Antibody Fv mutants against QuuD

The target is the prophage antitermination protein Q homolog QuuD from Escherichia coli: MRDIQMVLERWGAWAANNHEDVTWSSIAAGFKGLITSKVKSRPQCCDDDAMIICGCMARLKKNNSDLHDLLVDYYVVGMTFMSLAGKHCCSDGYIGKRLQKAEGIIEGMLMALDIRLEMDIVVNNSN

The starting Fv, numbered sequentially along each chain, is: VH: QITLKESGPTLVKPTQTLTLTCTFSGFDLSEPREEVSWIRQPPGKALEWLASIDRKDEKYYNPSLKSRLTVTKDTSKNQVVLTMTNMDPVDTATYYCARAHRYYFDYWGQGTLVTVSS VL: DIQMTQSPSSLSTSVGDRVTITCRASQDIDDDLAWYQQKPGKAPKLLIYDADTLQSGVASRFSGSGSGTDFTFTISSLQPEDVATYFCQQHSFSPYTFGQGTKLEIK

In silico complex, binder last:
Amino acid sequence: MRDIQMVLERWGAWAANNHEDVTWSSIAAGFKGLITSKVKSRPQCCDDDAMIICGCMARLKKNNSDLHDLLVDYYVVGMTFMSLAGKHCCSDGYIGKRLQKAEGIIEGMLMALDIRLEMDIVVNNSN
Amino acid sequence: QITLKESGPTLVKPTQTLTLTCTFSGFDLSEPREEVSWIRQPPGKALEWLASIDRKDEKYYNPSLKSRLTVTKDTSKNQVVLTMTNMDPVDTATYYCARAHRYYFDYWGQGTLVTVSS
Amino acid sequence: DIQMTQSPSSLSTSVGDRVTITCRASQDIDDDLAWYQQKPGKAPKLLIYDADTLQSGVASRFSGSGSGTDFTFTISSLQPEDVATYFCQQHSFSPYTFGQGTKLEIK
């Protein structure tokens, strides 16, 4: 079973470090101007995996831009639950619920399309 | 591996200011969502959250204590500093720093006992 | 602030027994509750979050349930190493608040 939080963590690190890269600027364009510093020590996914996740994110944006923005704020911008709760004038628990929903939608997209990722060797939980 | 360690005085007189330093490794406050919190436990009593600081230098304080608390960071040294003014014997407690993950605390320091007495 | 009340305050029972500890919130916190184990002289260890989700590496004899205001922590078969104080924490709204704890001992 794939751990979607580890997937999005690695994708978010990629997005934060590559949003200004000329090679990937068209893929990362939606994150432009949201990021003030690069992520230095967190593991990234490979470019092929990142392209897949960005495709899922683009689909989510069309269908639920609020949940898309939440994933970007959390995984790419790197806002904490306290910061997000303050931004949206809500409880930390509500942020947690909405984040879980957004994560589940991305996981469902990957499952429904039978997607295989390079990072699966490190993000799969044995069962 | 993630570790945190509290340092500072173990004995403080009433009215003095307490300064505690949390030194951590295995993560960096410049990374996304990283947040360090201070939590205390008076002997035989419940844990009490005091303050948090995140990568964007946003600071959060327990409202009951906010006038007495200051939290700052030095990202280059992997340190977070708590300052608590006007100490009183009721503030005798073990003080912990902890890494927050979402809204719970997954890694804690060993704690440091601070005794406030004349 | 959300007040967290645990029951009982202490509990003494035998190895192999089922242990049940309850936690009540002063207002609805959905499932936003964590359980910690704290052994004497040690920092708390997270066992359960979101009321019923085991933290990685936590033994399966630990479980949690509940939502709203009433929550239950269970040890299905008490082991000698489970002697500790157990705390609940609400994580719905800042300031995060903790229960006063339940001290668990073996007869």

Every structure and binding outcome here comes from computation, not measurement.

Q: Is the mutant with heavy-chain p.Pro32Gln and light-chain p.His91Val predicted to be affinity-enhancing, affinity-reducing or neutral?

A: Strongly affinity-reducing, by prediction. In the parent sequence, meaning the best design so far, CDR-H1 Pro32 rests against target Val39, Arg42 and Gly78, while CDR-L3 His91 only grazes target Asp92 and Gly93. The mutant cannot be placed reliably. Losing the proline's fit is a plausible but unisolated cause, and neither mutation is kept.

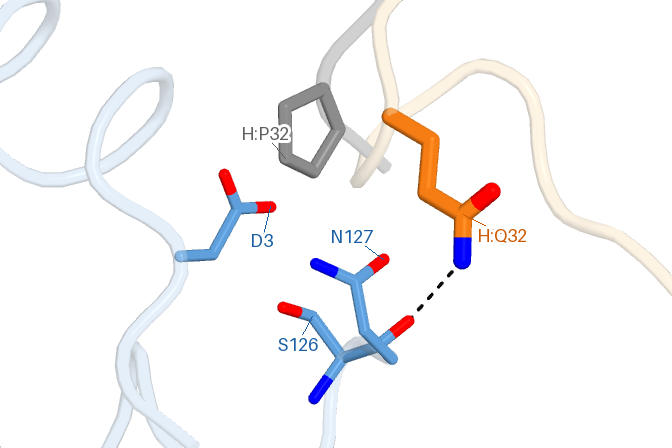
Heavy-chain p.Pro32Gln near target Asp3, Ser126 and Asn127, with the old binder overlaid on the new pose (old side chain gray, new orange, target blue). In every panel, a dashed line is a polar contact in that particular model; the discussion ignores those that don't recur across predictions.

Q: Do heavy-chain p.Glu31Asn and p.Glu58His leave binding intact?

A: No, they severely impair predicted binding. CDR-H1 Glu31 originally hydrogen-bonds to target Ser41 and lies against Arg42, and CDR-H2 Glu58 hydrogen-bonds to target Ser83. No dependable structure shows what the replacements do, and both are dropped.

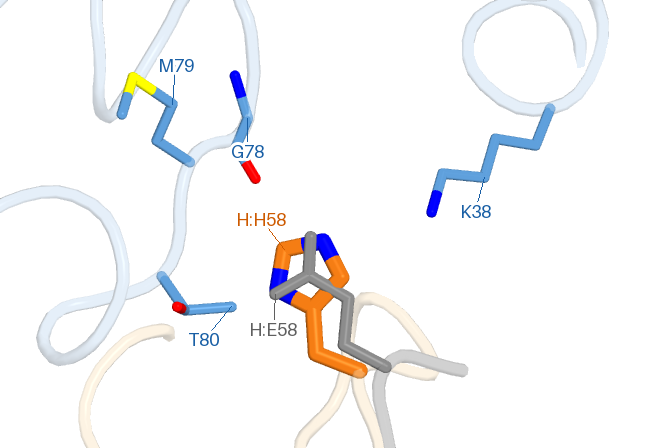
Heavy-chain p.Glu58His near target Lys38, Met79 and Thr80, with the old binder overlaid on the new pose.

Q: Any binding benefit from heavy-chain p.Tyr60Phe with light-chain p.Ser92Asp?

A: Yes, a large predicted benefit. In CDR-H2, Phe60 gives up tyrosine's hydrogen bond to the target Ser83 backbone but lies against both Met82 and Ser83. In CDR-L3, the new aspartate keeps the backbone hydrogen bonds to target Asp92 and Gly93 and adds a hydrogen bond to target Ser91. A less polar ring beside methionine and a good acceptor beside serine may both help. Both mutations enter the parent sequence.

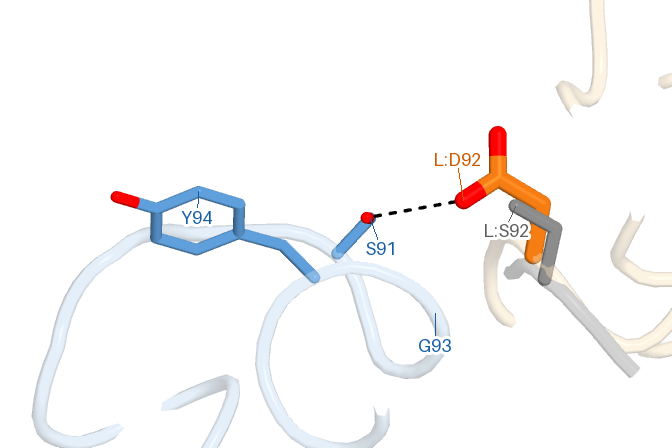
Light-chain p.Ser92Asp with target Ser91, Gly93 and Tyr94.

Q: Does heavy-chain p.Arg33Gln classify as affinity-enhancing, affinity-reducing or neutral?

A: Slightly affinity-reducing, as modelled. CDR-H1 Arg33 forms a salt bridge with target Glu9 but sits near the like charge of target Arg42. Glutamine loses the bridge and the contacts with target Tyr75, hydrogen-bonds to Arg42, and still holds Tyr74 and Gly78. That partial compensation may keep the cost small. Arg33 stays.

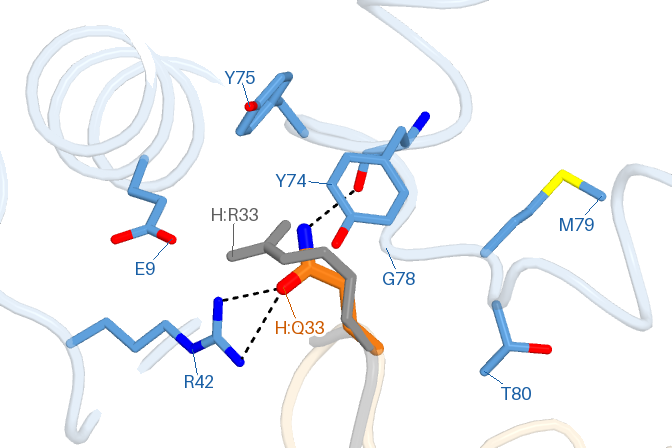
Heavy-chain p.Arg33Gln with target Glu9, Arg42, Tyr74 and Gly78.

Q: Is binding left intact by heavy-chain p.Lys56Leu and p.Tyr104Thr?

A: No, computed binding is impaired. CDR-H2 Lys56 only brushes target Val77, whereas leucine reaches the hydrophobic target residues Phe31, Leu34 and Met79. CDR-H3 position 104 makes no consistent target contact with either residue. Heavy-chain Glu31 and Pro32, however, lose polar links to target Arg42, which may outweigh the added packing. The parent sequence stands.

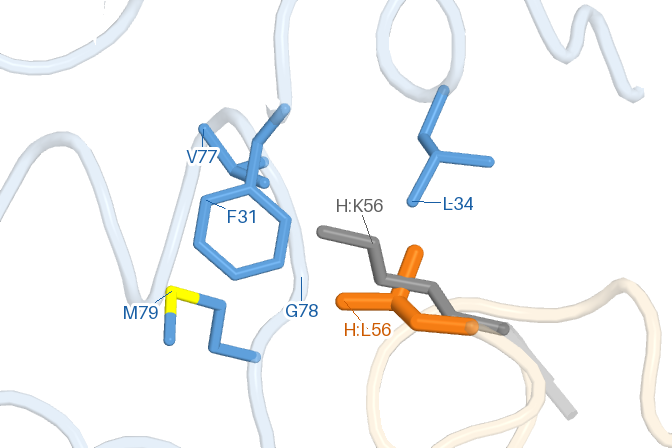
Heavy-chain p.Lys56Leu with target Phe31, Leu34 and Met79.

Q: Any binding benefit from heavy-chain p.Arg33Gly with p.Glu58Asn?

A: No predicted benefit, and no real harm. Glycine gives up the salt bridge to target Glu9 and most of arginine's packing, while Asn58 preserves the hydrogen bond to target Ser83. Heavy-chain Asp28 and Ser30 pick up contacts with target Ser41 and Arg42 respectively, so CDR-H1 may compensate by rearranging. Neither mutation is adopted.

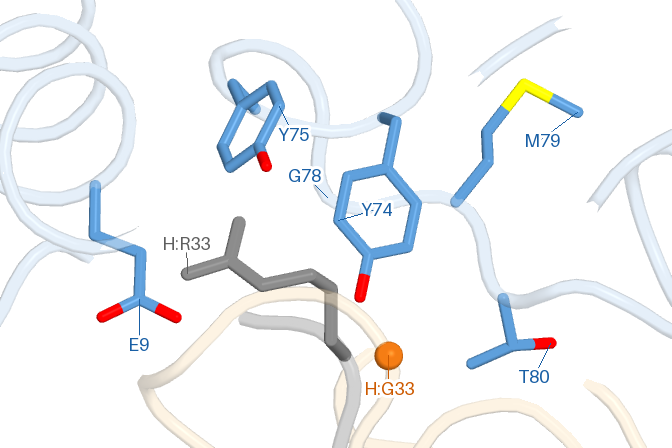
Heavy-chain p.Arg33Gly with target Glu9, Tyr74, Tyr75 and Gly78.

Q: Are heavy-chain p.Arg33Phe and p.Phe60Ser together affinity-enhancing, affinity-reducing or neutral?

A: Strongly affinity-reducing in the prediction, with no trustworthy pose. Phenylalanine cannot reproduce arginine's salt bridge to target Glu9, and serine offers little surface to replace the ring against target Met82 and Ser83. Either change could be responsible, and both are discarded.

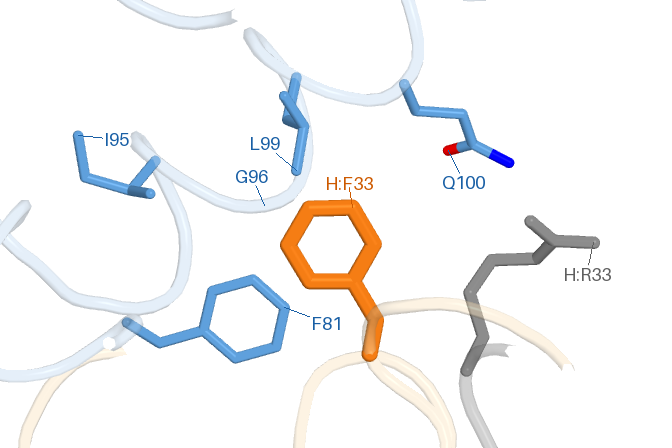
Heavy-chain p.Arg33Phe near target Phe81, Ile95 and Leu99, with the old binder overlaid on the new pose.

Q: Do heavy-chain p.Lys56Tyr and light-chain p.Asp32Thr leave binding intact?

A: No, they weaken modelled binding. Tyr56 settles against target Phe31, Leu34 and Val77 and hydrogen-bonds to the Val77 backbone. In CDR-L1, Thr32 trades a salt bridge with target Lys97 for contact with Gly93. Heavy-chain Pro32 and Glu34 lose polar links to target Arg42, suggesting again that extra packing at position 56 may unsettle CDR-H1. The parent sequence is unchanged.

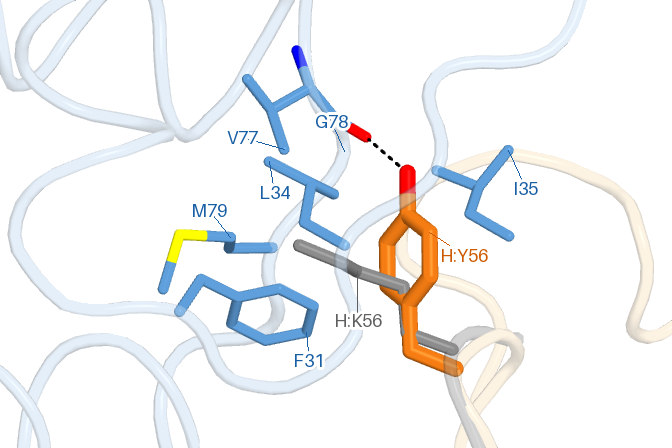
Heavy-chain p.Lys56Tyr with target Phe31, Leu34 and Val77.

Q: Is there any binding benefit from heavy-chain p.Glu31Tyr with p.Ser52Ile?

A: None. The pair is a major predicted liability. In the parent sequence, Glu31 hydrogen-bonds to target Ser41 and pairs with the charge of Arg42, while CDR-H2 Ser52 just reaches target Met82. Lost charge or added bulk could be at fault, but the mutant's placement is too uncertain to tell. Neither is kept.

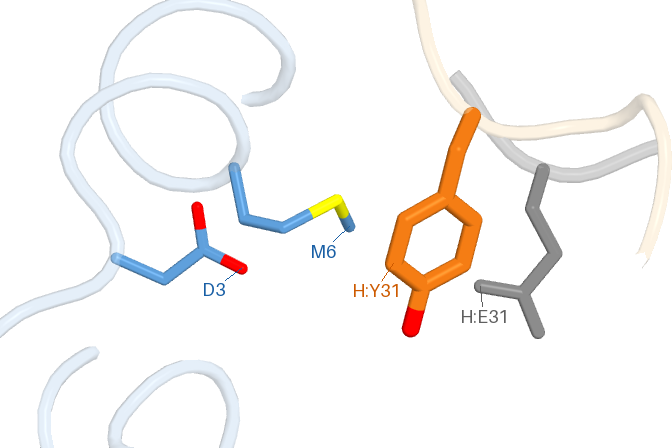
Heavy-chain p.Glu31Tyr near target Asp3 and Met6, with the old binder overlaid on the new pose.

Q: Is light-chain p.Asp32Asn affinity-enhancing, affinity-reducing or neutral?

A: Predicted to be affinity-enhancing. The neutral amide gives up the salt bridge to target Lys97 and only skims Gly93, and heavy-chain Pro32 loses its backbone hydrogen bond to target Arg42. These contacts do not explain the gain, though they suggest that neither link is essential. The mutation joins the parent sequence.

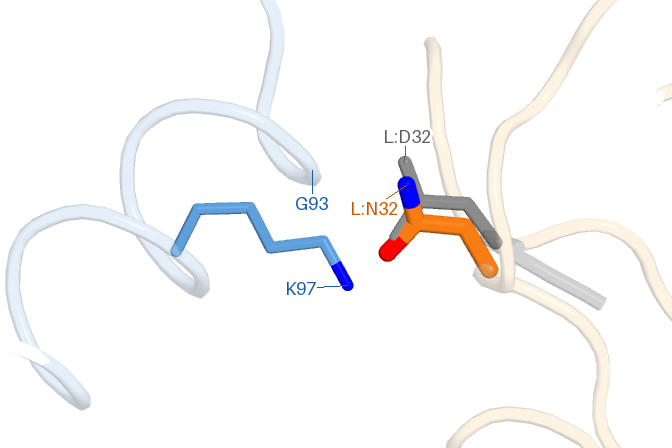
Light-chain p.Asp32Asn with target Gly93 and Lys97.

Q: Does heavy-chain p.Glu35Leu leave binding intact?

A: No, expected binding falls sharply. CDR-H1 Glu35 sits against target Thr80, and with leucine no convincing complex forms in the model. This lone mutation suggests that the site needs glutamate's polarity or shape, though that modest contact hardly explains so large a loss. Glu35 stays.

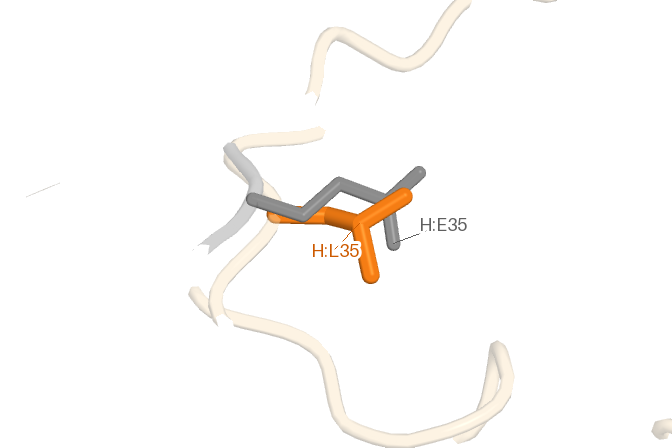
Heavy-chain p.Glu35Leu, with the old binder overlaid on the new pose and no target residue near enough to draw.

Q: Any binding benefit from heavy-chain p.Lys56Leu with light-chain p.Phe93Asp?

A: None. They are a predicted liability. Lys56, which now hydrogen-bonds to the target Leu34 backbone, becomes a leucine that touches target Phe31 but has no side-chain donor. CDR-L3 position 93 contacts target Ser91 before and after. Heavy-chain Arg102 also loses its hydrogen bond to target Tyr74, so lost polar contacts may be the cost. The pair is set aside.

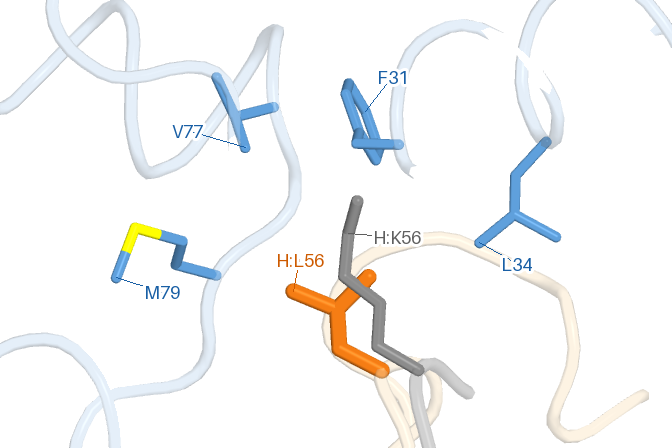
Heavy-chain p.Lys56Leu with target Phe31, Leu34, Val77 and Met79.

Q: Is the mutant with heavy-chain p.Phe60Ser and p.Tyr103Arg affinity-enhancing, affinity-reducing or neutral?

A: Strongly affinity-reducing, as computed. Ser60 still meets target Met82 but not Ser83, and heavy-chain framework Trp49 loses Met82. In CDR-H3, Arg103 retains target Phe81 and Asp92 but not Gly93 and Gly96. Flat rings probably cover these surfaces better, though the two effects cannot be separated. Both aromatic residues stay.

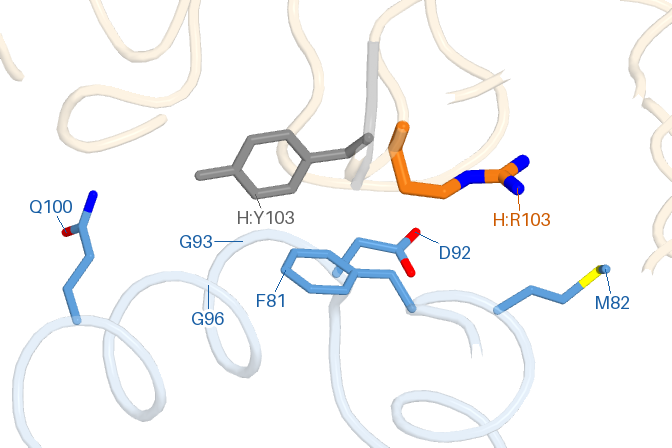
Heavy-chain p.Tyr103Arg with target Phe81, Asp92, Gly93 and Gly96.

Q: Does binding stay intact with heavy-chain p.Asp28Glu and light-chain p.Tyr96Gln?

A: No, predicted binding is greatly impaired. CDR-H1 Asp28 has a salt bridge to target Lys40 that the longer glutamate fails to keep. CDR-L3 Tyr96 presses against target Met82 and Asp92 and hydrogen-bonds to the latter, whereas glutamine scarcely reaches Met82. Both losses may contribute, and neither mutation is retained.

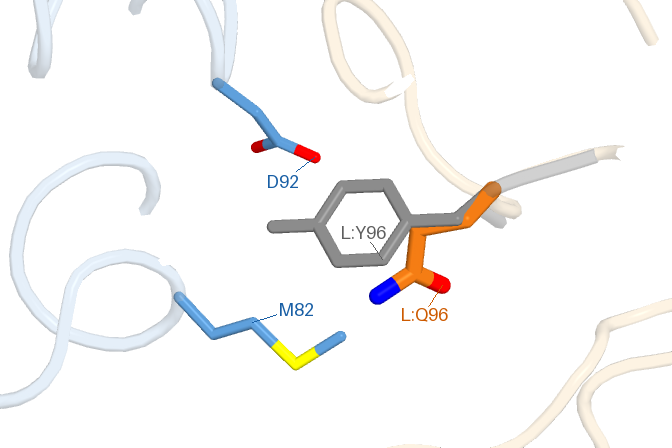
Light-chain p.Tyr96Gln with target Met82 and Asp92.

Q: Any binding benefit from heavy-chain p.Arg55Asn with light-chain p.Phe93Asp?

A: Yes, a slight predicted benefit. In CDR-H2, the shorter Asn55 hydrogen-bonds to the target backbone at Gly78 instead of Val77. Light-chain Asp93 keeps contact with target Ser91 but brings a like charge near target Asp92. Heavy-chain Glu31, Pro32 and Asp54 gain hydrogen bonds while others disappear, including that from light-chain Asp92 to target Ser91. This exchange may explain the small margin. Both mutations are carried forward, with neither credited alone.

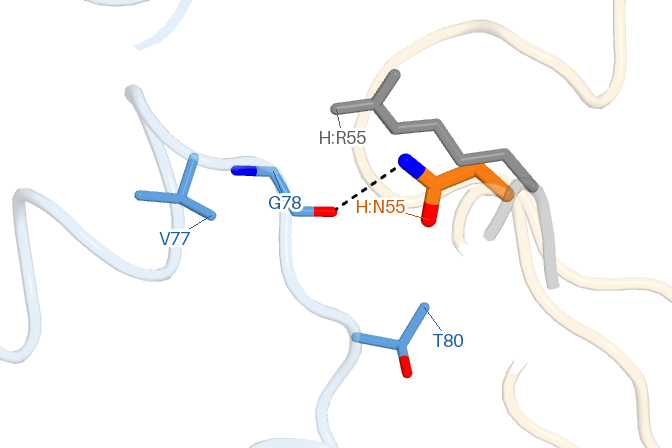
Heavy-chain p.Arg55Asn with target Val77, Gly78 and Thr80.

The best design carries heavy-chain p.Arg55Asn and p.Tyr60Phe with light-chain p.Asp32Asn, p.Ser92Asp and p.Phe93Asp. It has a confidently modelled interface and is predicted to bind far better than the start: VH: QITLKESGPTLVKPTQTLTLTCTFSGFDLSEPREEVSWIRQPPGKALEWLASIDNKDEKFYNPSLKSRLTVTKDTSKNQVVLTMTNMDPVDTATYYCARAHRYYFDYWGQGTLVTVSS VL: DIQMTQSPSSLSTSVGDRVTITCRASQDIDDNLAWYQQKPGKAPKLLIYDADTLQSGVASRFSGSGSGTDFTFTISSLQPEDVATYFCQQHDDSPYTFGQGTKLEIK

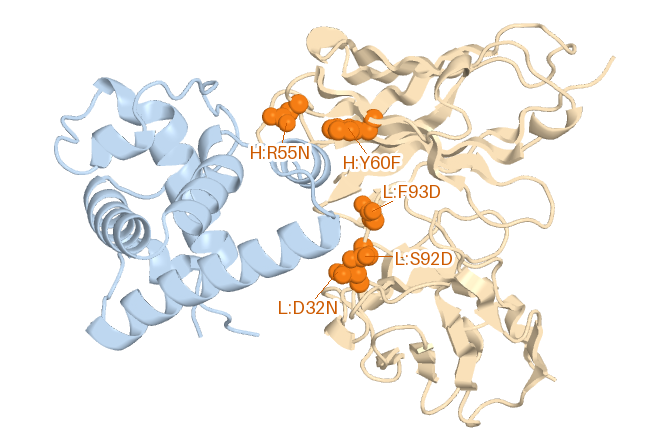
The whole final complex, with the target pale blue, the binder pale orange and side chains that differ from the start as orange spheres.

The predictions favor aromatic side chains over target Phe81, Met82 and Asp92, supplied by heavy-chain Trp49, Phe60 and Tyr103 and light-chain Tyr96. Around target Arg42, they favor acidic heavy-chain Glu31 and Glu34 with compact Pro32. Heavy-chain Arg102 hydrogen-bonds to target Tyr74 and Tyr75 and pairs with Glu103, while heavy-chain Arg33 appears more replaceable than its contacts suggest. Polar heavy-chain Asp54, Asn55 and Lys56 suit the target stretch from Val77 to Thr80. In the light chain, the favored design has aspartate at 92, pairing backbones with target Asp92 and Gly93, and neutral asparagine at 32.

The predictions argue most directly against leucine at heavy-chain 35. On the evidence of paired mutations, they also disfavor leucine or tyrosine at heavy-chain 56, replacing heavy-chain Glu31 or Pro32, and removing the rings at heavy-chain 60 and 103 or light-chain 96.